Student: The target is 1969_t:CDS:1, from Ambispora.

Target sequence: MSHLRPNIQKRPFTENEKRAIISMYLRYGPSWTLIASNLPGRSALMVKNFWYNMDERVRIRVKMSIARLI

Starting antibody Fv: VH: QVQLQESGPGLVKPSQTLSLTCTVSGYPINNEYVWNWIRQHPGKGLEWIGYILDERRISYNPSLKSRVTISRDTSKNQFSLKLSSVTAADTAVYYCARERPYDRYWGQGTLVTVSS VL: DVVMTQSPLSLPVTLGQPASISCRSSQSVVDIVGDNRLEWFQQRPGQSPRLLIYGGSSRASGVPDRFSGSGSGTDFTLKISRVEAEDVGVYYCYQSLPSPPTFGQGTKLEIK

This is the structural model for those sequences.
Amino acid sequence: MSHLRPNIQKRPFTENEKRAIISMYLRYGPSWTLIASNLPGRSALMVKNFWYNMDERVRIRVKMSIARLI
Amino acid sequence: QVQLQESGPGLVKPSQTLSLTCTVSGYPINNEYVWNWIRQHPGKGLEWIGYILDERRISYNPSLKSRVTISRDTSKNQFSLKLSSVTAADTAVYYCARERPYDRYWGQGTLVTVSS
Amino acid sequence: DVVMTQSPLSLPVTLGQPASISCRSSQSVVDIVGDNRLEWFQQRPGQSPRLLIYGGSSRASGVPDRFSGSGSGTDFTLKISRVEAEDVGVYYCYQSLPSPPTFGQGTKLEIK
């Protein structure tokens, strides 16, 4: 089925929401349904898209911070 | 109302496998939560054993990883713990718990004694 | 593993008086976005643990405002402004990053 999802009419993630996504990712990994359940008005797909649309260097830095903390 | 209930043998002999089941009622086991096992040693603190989100996302305490398996059966609304090769050091109250950020719901706990 | 050290381990308190529990981690529990990955749990006699404080200082839902948390990095404090009879129990600090999550030894709060 089509992956046409809500597009440019959806409000952007706030800075607090972006920080919360990263904070939850650090604990739970790419558990998008779980992360989204803590963000009112946001779907798992929106959260997944935010993660994959962010700058690749930022994603790598977040993942490396998990490895360093272990 | 959601309820988590641990079940299994209260007495296990050394070297055997400890096997517990958590039955969840009032809420389906899904990917909106992680499903934890935690234990509390007599007169001591709490120790995280591991969690399952789904069959692809299972996390174990490295201290127990070689002996522990967590699994779920969503058709029965249950998740389970197996801990192999037990010793007296594994005597504890075992809790199952539902977790997401800022939300924790624990079962009542069940005492498992490892003794010959 | 991150070692979480609580003090005191036993805390007798007079009803209506304040109580304070310290928790120190063997390494920083601040994540890359600046959040303290520190929680406090209460375990009343015969009951399962319940979440009191998350993020070092935020009260969980349904927790009375006489409970407060403070601190950052490696040093954290749980305070009860006026101890009530139902506050008897064991209090645990808990870190959730890095893995594995670990608990402090517990502080047993008793009424004198």
């Amino acid at each position: 089925m089509s992956h046409l999802r809500p597009n440019i009419q959806k409000r952007p993630f706030t800075e607090n929401e972006k920080r919360a996504i990263i904070s939850m990712y650090l604990r739970y990994g790419p558990s998008w349904t779980l992360i989204a359940s803590n963000l009112p008005g946001r779907s798992a797909l929106m959260v997944k898209n935010f993660w994959y649309n962010m700058d690749e260097r930022v994603r790598i830095r977040v993942k490396m911070s998990i490895a360093r903390l272990i | 109302q959601v309820q988590l209930q641990e079940s299994g043998p209260g007495l296990v002999k050394p070297s055997q496998t400890l096997s517990l089941t958590c039955t969840v009622s009032g809420y389906p086991i899904n990917n909106e939560y992680v499903w934890n096992w935690i234990r509390q040693h007599p007169g001591k603190g709490l120790e995280w054993i591991g969690y399952i989100l789904d069959e692809r996302r299972i996390s174990y305490n490295p201290s127990l990883k070689s002996r522990v398996t967590i699994s779920r059966d969503t058709s029965k609304n249950q998740f389970s713990l197996k801990l192999s090769s037990v010793t007296a050091a594994d005597t504890a109250v075992y809790y199952c718990a539902r977790e997401r950020p800022y939300d924790r719901y624990w079962g009542q706990g069940t005492l498992v004694t490892v003794s010959s | 593993d991150v070692v979480m050290t609580q003090s005191p381990l036993s805390l007798p308190v007079t009803l209506g008086q304040p109580a304070s529990i310290s928790c120190r981690s063997s390494q920083s529990v601040v994540d890359i976005v600046g959040d303290n990955r520190l929680e406090w749990f209460q375990q009343r006699p015969g009951q399962s643990p319940r979440l009191l404080i998350y993020g070092g200082s935020s009260r969980a839902s349904g927790v009375p405002d006489r409970f407060s948390g403070s601190g950052s990095g490696t040093d954290f404090t749980l305070k009860i402004s006026r101890v009530e009879a139902e506050d008897v129990g064991v209090y645990y600090c808990y870190q959730s990053l890095p893995s594995p999550p670990t608990f402090g030894q517990g502080t047993k709060l008793e009424i004198k």

All structures and outcomes here come from computed predictions, not measurements.

Could you estimate whether HC Glu32→Arg + LC Pro101→Ser, numbered sequentially along the heavy (HC) and light (LC) chains, strengthens, weakens or preserves binding? The glutamate only grazes target Thr33, Leu34 and Ser37, and the proline grazes target Arg27.

Tutor: Strengthens, by this estimate, so this candidate becomes the incumbent, our best so far. HC Arg32 rests against target Ser37, while LC Ser101 and the LC Ser96 backbone hydrogen-bond to target Arg27. Giving that arginine polar partners plausibly helps, though either mutation could be responsible.

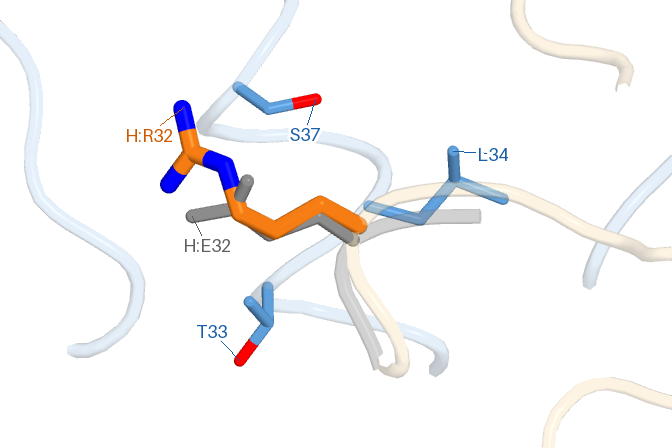
HC Glu32→Arg beside target Thr33, Leu34 and Ser37, with the old side chain gray, the new orange and target residues blue. Each close-up shows one of several predicted models, with close polar atoms joined by dashes; the text follows the consensus of the predictions, so the two can differ.

Student: HC Arg32 now meets target Ser37, and HC Val34 lies against target Tyr28. Does HC Arg32→Lys + HC Val34→Ala cost us any binding?

Tutor: No, it gains predicted binding, and both mutations stay. The lysine reaches target Thr33 as well as Ser37, and the alanine still touches target Tyr28. A methyl group seems sufficient beside that ring.

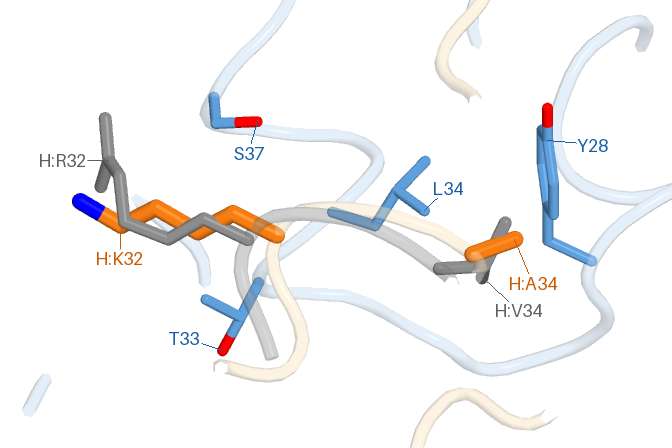
HC Arg32→Lys + HC Val34→Ala with target Tyr28, Thr33, Leu34 and Ser37.

Student: HC Glu99 forms a salt bridge with target Arg27 and both touches and hydrogen-bonds to target Tyr28. LC Ser96 contacts the same arginine and bonds to it through the backbone. Does HC Glu99→Thr + LC Ser96→Asp make the binder stickier?

Tutor: No, less sticky in the model, so the incumbent stands. Threonine loses the salt bridge and hardly reaches target Tyr28. The aspartate touches target Arg27 without bonding to it, suggesting that an acid must be precisely placed to help.

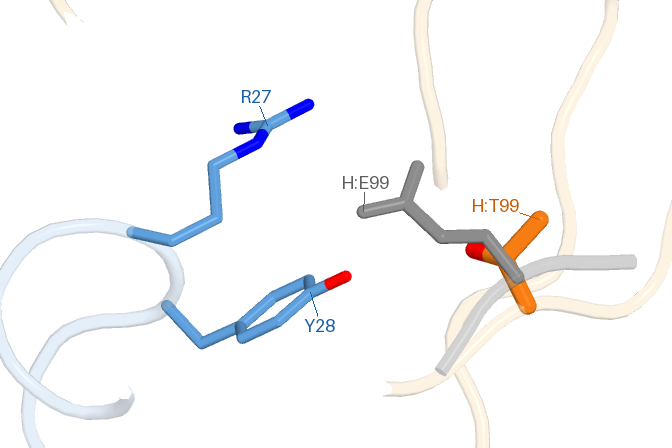
HC Glu99→Thr with target Arg27 and Tyr28.

Student: HC Arg57 hydrogen-bonds to target Ser31, and LC Ile32 sits against target Leu26 and Ser65. What is your best estimate for HC Arg57→Glu + LC Ile32→Val?

Tutor: It weakens binding, by this estimate, and is dropped. The glutamate touches target Pro30 with no bond to Ser31, and the shorter valine keeps target Leu26 but loses Ser65. Either loss might matter.

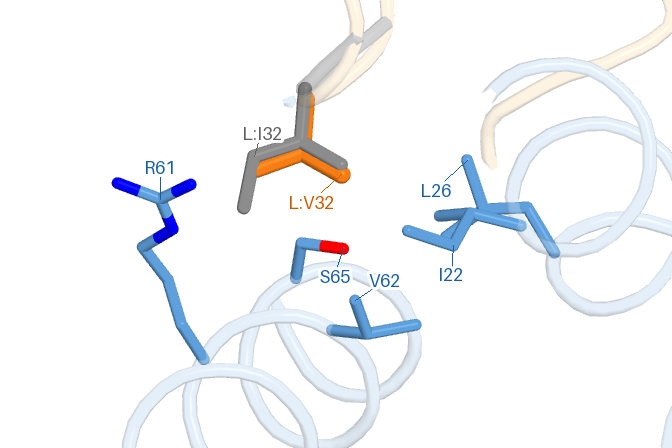
LC Ile32→Val with target Leu26, Arg61, Val62 and Ser65.

Student: HC Tyr51 hydrogen-bonds to the backbone of target Arg27, while HC Glu99 holds target Arg27 and Tyr28. Does HC Tyr51→Leu + HC Glu99→Gln cost us anything?

Tutor: Yes, a great deal of predicted binding is lost, and neither is kept. The complex is too uncertain for reading new contacts. Leucine lacks the hydroxyl and glutamine the charge, so the hold on target Arg27 probably suffers twice.

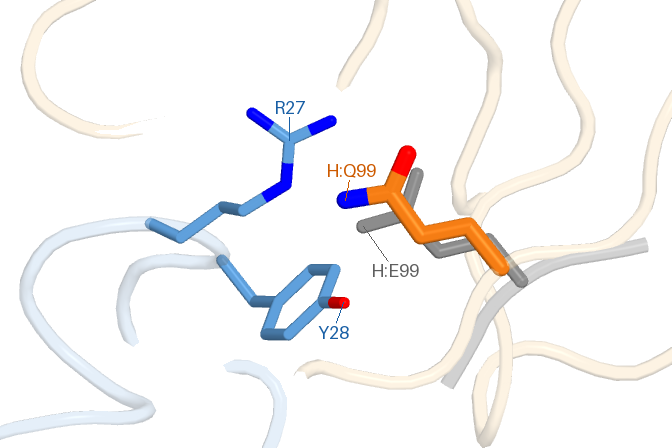
HC Glu99→Gln laid onto the earlier design's pose, with target Arg27 and Tyr28.

Student: Does HC Glu99→Arg + HC Arg100→Ile + LC Ser101→Asp make it stickier? The glutamate and serine both bond to target Arg27, while HC Arg100 only brushes target Tyr28 and Asn38.

Tutor: No, far less sticky by prediction, and the incumbent remains. No reliable arrangement emerges. Replacing target Arg27's acidic partner with a positive charge could cause repulsion, but the other mutations may share the blame.

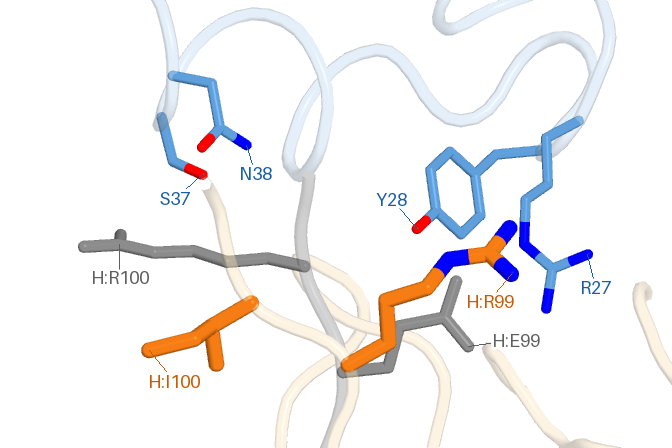
HC Glu99→Arg + HC Arg100→Ile laid onto the earlier design's pose, with target Arg27, Tyr28, Ser37 and Asn38.

Student: HC Lys32 contacts target Thr33 and Ser37, and HC Arg57 bonds to target Ser31. Would HC Lys32→Arg + HC Arg57→Gln strengthen, weaken or preserve binding?

Tutor: Preserve it, by this estimate, leaving the incumbent in place. Arginine retains the target Ser37 contact and glutamine the target Ser31 hydrogen bond, so HC position 57 appears not to need a positive charge.

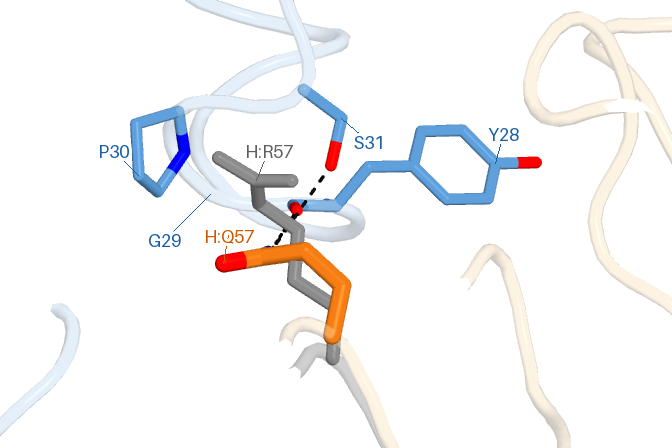
HC Arg57→Gln with target Tyr28, Gly29, Pro30 and Ser31.

Student: HC Pro101 nestles among target Met24, Tyr28, Leu34 and Asn38. Does HC Pro101→Asn cost us binding?

Tutor: No, it gains binding in the prediction and joins the incumbent. Asparagine keeps target Met24 and adds a backbone hydrogen bond to target Tyr28. Next door, HC Arg100 now touches target Leu34 and bonds to target Ser37. This lone mutation earns the credit, probably because removing the proline ring frees a backbone NH and lets the loop resettle.

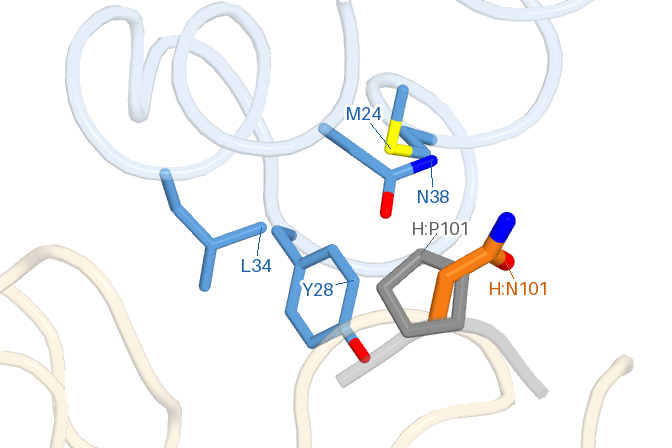
HC Pro101→Asn with target Met24, Tyr28, Leu34 and Asn38.

Student: HC Asn31 touches target Thr33 and bonds backbone to backbone with target Leu34, while LC Asp31 meets target Leu26. Is the binder stickier with HC Asn31→Tyr + LC Asp31→Pro?

Tutor: No, it is computed to be less sticky, so we keep neither. Both packing contacts survive, but the backbone bond disappears. LC Ile32 also loses target Leu26, and LC Arg37 its bond to the target Ser23 backbone, perhaps because proline reshapes their loop.

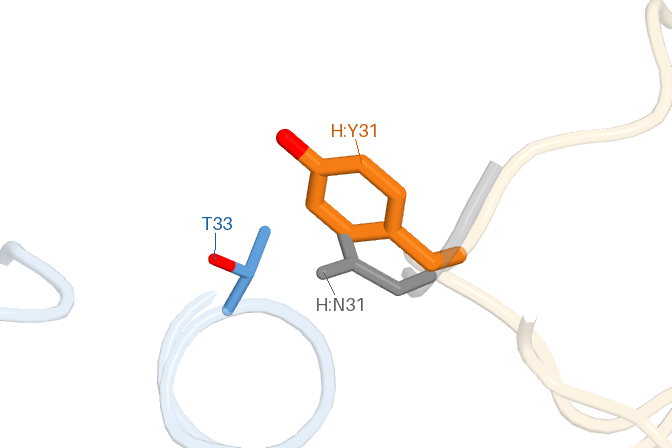
HC Asn31→Tyr with target Thr33.

Student: LC Asp35 skims target Arg19 and Ser23, while LC Pro98 and Pro100 have no consistent contact. How do you estimate LC Asp35→Asn + LC Pro98→Val + LC Pro100→Ile affects binding?

Tutor: It strengthens it, by this estimate, and all three carry forward. Asparagine hydrogen-bonds to target Ser23. Valine makes a backbone bond to target Arg27 and, along with LC Leu97, contacts target Leu69. Isoleucine scarcely reaches target Ile70. The added bonds and nonpolar packing plausibly outweigh contacts lost elsewhere, though no mutation is isolated.

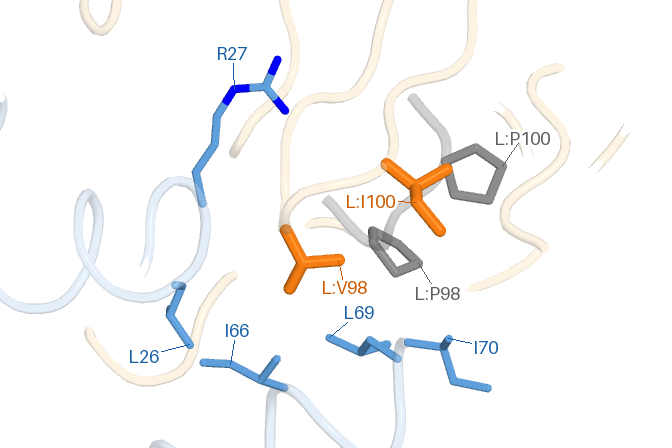
LC Pro98→Val + LC Pro100→Ile, the old binder laid onto the new pose, with target Arg27, Leu69 and Ile70.

Student: HC Leu53 leans on target Tyr28. Is there a cost to HC Leu53→Trp?

Tutor: Yes, predicted binding falls sharply, so leucine stays. Tryptophan instead contacts target Glu56, outside the incumbent's site. That suggests the bulky ring does not fit and displaces the binder.

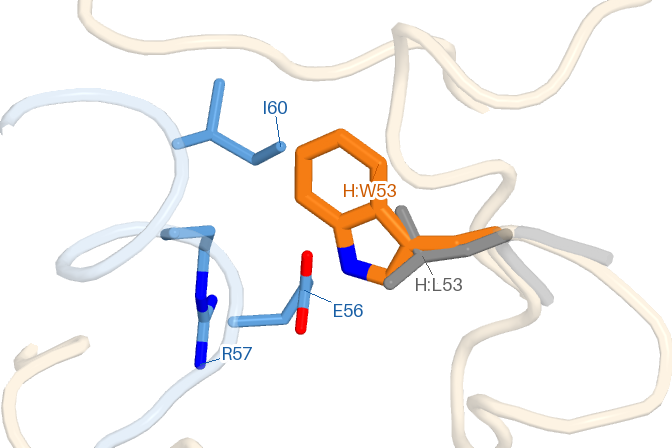
HC Leu53→Trp, the old binder laid onto the new pose, with target Glu56, Arg57 and Ile60.

Student: HC Arg100 lies along target Leu34, Ser37 and Asn38, bonding to the serine. LC Val98 engages target Arg27 and Leu69. Does HC Arg100→Gly + LC Val98→Leu make it stickier?

Tutor: No, much less sticky as modelled, and the candidate is set aside. Leucine keeps valine's contacts and adds target Leu26 and Ile66. Glycine, however, only grazes target Asn38, and HC Asn101 loses its bond to target Tyr28. The missing arginine and a floppier loop are the likelier cause.

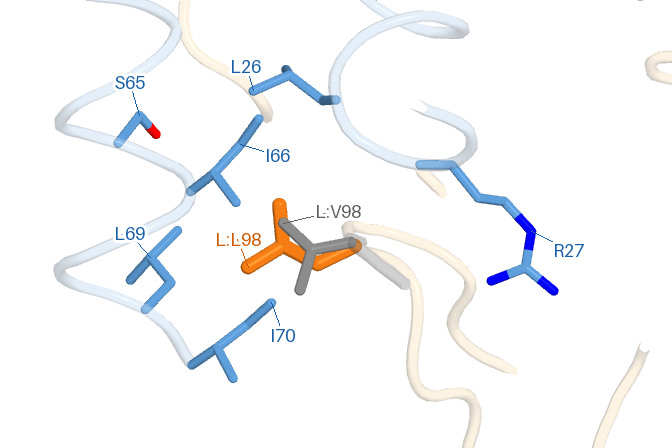
LC Val98→Leu with target Leu26, Arg27, Ile66 and Leu69.

Student: HC Lys32 touches target Thr33 and Ser37, HC Ala34 target Tyr28, and LC Val98 target Arg27 and Leu69. Does HC Lys32→Glu + HC Ala34→Val + LC Val98→Pro strengthen, weaken or preserve binding?

Tutor: Weakens, by this estimate, so these starting residues are not restored. Glutamate loses target Thr33. Valine keeps target Tyr28, but HC Leu53 loses it. Proline touches target Leu26, Ile66 and Leu69 yet lacks the backbone bond to Arg27, so extra nonpolar contact apparently cannot offset the combined losses.

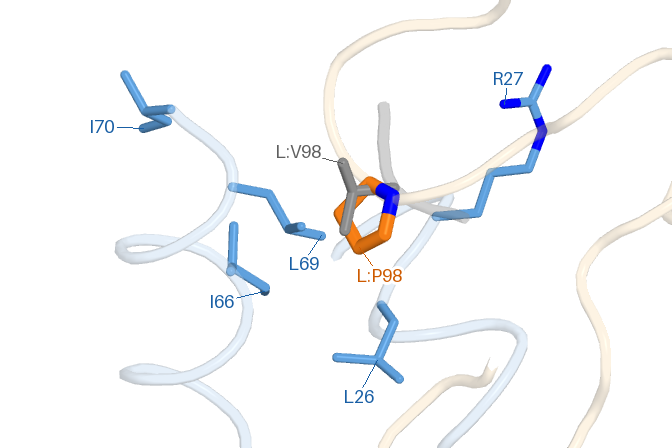
LC Val98→Pro with target Leu26, Arg27, Ile66 and Leu69.

Student: HC Arg57 now only skirts target Tyr28, Pro30 and Ser31. LC Asp31 bonds to target Ser23 and touches target Leu26, and LC Leu97 meets target Leu69. Does HC Arg57→Leu + LC Asp31→Lys + LC Leu97→Ala cost us anything?

Tutor: Yes, predicted binding is lost, and the incumbent holds. The new leucine settles against target Pro30 and Ser31, but lysine finds no lasting partner and alanine falls short of target Leu69. The LC losses probably dominate.

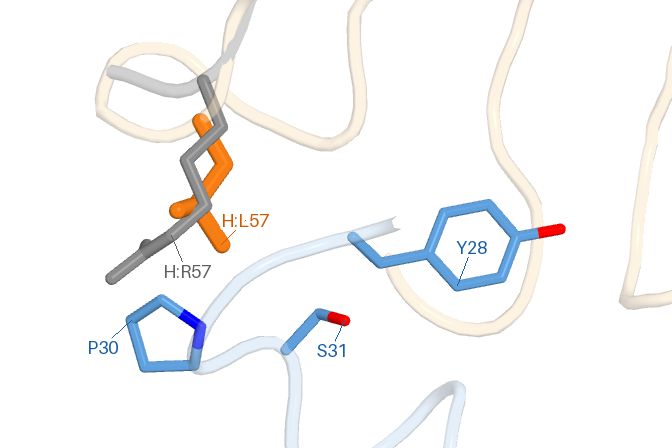
HC Arg57→Leu with target Tyr28, Pro30 and Ser31.

Student: HC Lys32 still contacts target Thr33 and Ser37, and LC Gln27 just brushes target Leu69. Does HC Lys32→Thr + LC Gln27→Leu make it stickier?

Tutor: No, about equally sticky by prediction, so nothing changes. Both new side chains make only glancing contact. HC Asn31 loses its backbone bond to target Leu34, while LC Val98 gains target Ile70. These shifts may cancel, or simply matter little.

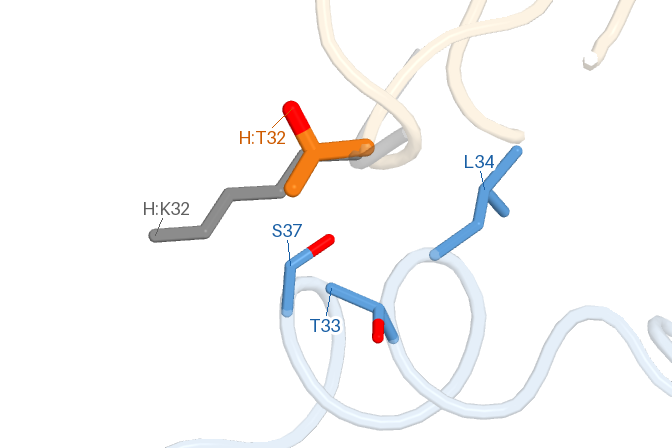
HC Lys32→Thr with target Thr33, Leu34 and Ser37.

Student: Which design is best overall?

Tutor: The incumbent, carrying HC Glu32→Lys + HC Val34→Ala + HC Pro101→Asn + LC Asp35→Asn + LC Pro98→Val + LC Pro100→Ile + LC Pro101→Ser. It is predicted to bind far better than the start, with a confidently modelled interface.

Final sequence: VH: QVQLQESGPGLVKPSQTLSLTCTVSGYPINNKYAWNWIRQHPGKGLEWIGYILDERRISYNPSLKSRVTISRDTSKNQFSLKLSSVTAADTAVYYCARERNYDRYWGQGTLVTVSS VL: DVVMTQSPLSLPVTLGQPASISCRSSQSVVDIVGNNRLEWFQQRPGQSPRLLIYGGSSRASGVPDRFSGSGSGTDFTLKISRVEAEDVGVYYCYQSLVSISTFGQGTKLEIK

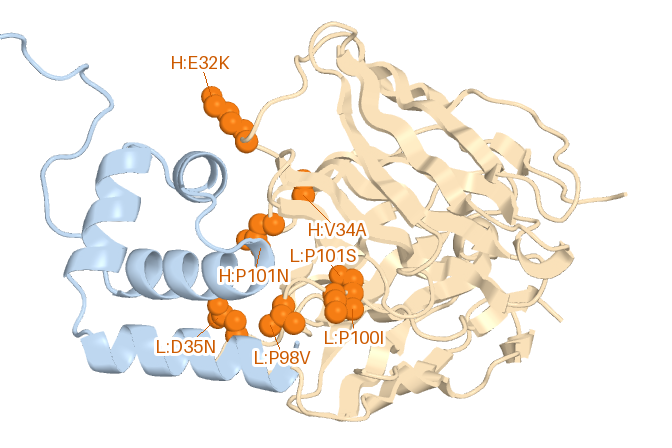
The final complex, with the target pale blue, the binder pale orange and side chains that differ from the start as orange spheres.

Student: What does this target want from a binder?

Tutor: The predictions favor surrounding target Arg27 and Tyr28 with well-placed polar partners. HC Glu99 supplies the charge, while HC Tyr51, LC Tyr94 and LC Ser101 add hydrogen bonds. HC Asn101 and LC Val98 offer backbone bonds that prolines there do not, and HC Ala34 and Leu53 provide modestly sized packing against target Tyr28.

Around that center, they favor the long HC Arg100 along target Leu34, Ser37 and Asn38, polar LC Asp31 and Asn35 at target Ser23, and nonpolar LC Leu97 and Val98 at target Leu69. HC position 32 seems tolerant of lysine, arginine or threonine.

They disfavor tryptophan at HC position 53 and every candidate that replaces HC Glu99, HC Arg100 or LC Asp31, although those replacements always come with other mutations, so their individual costs remain inferred.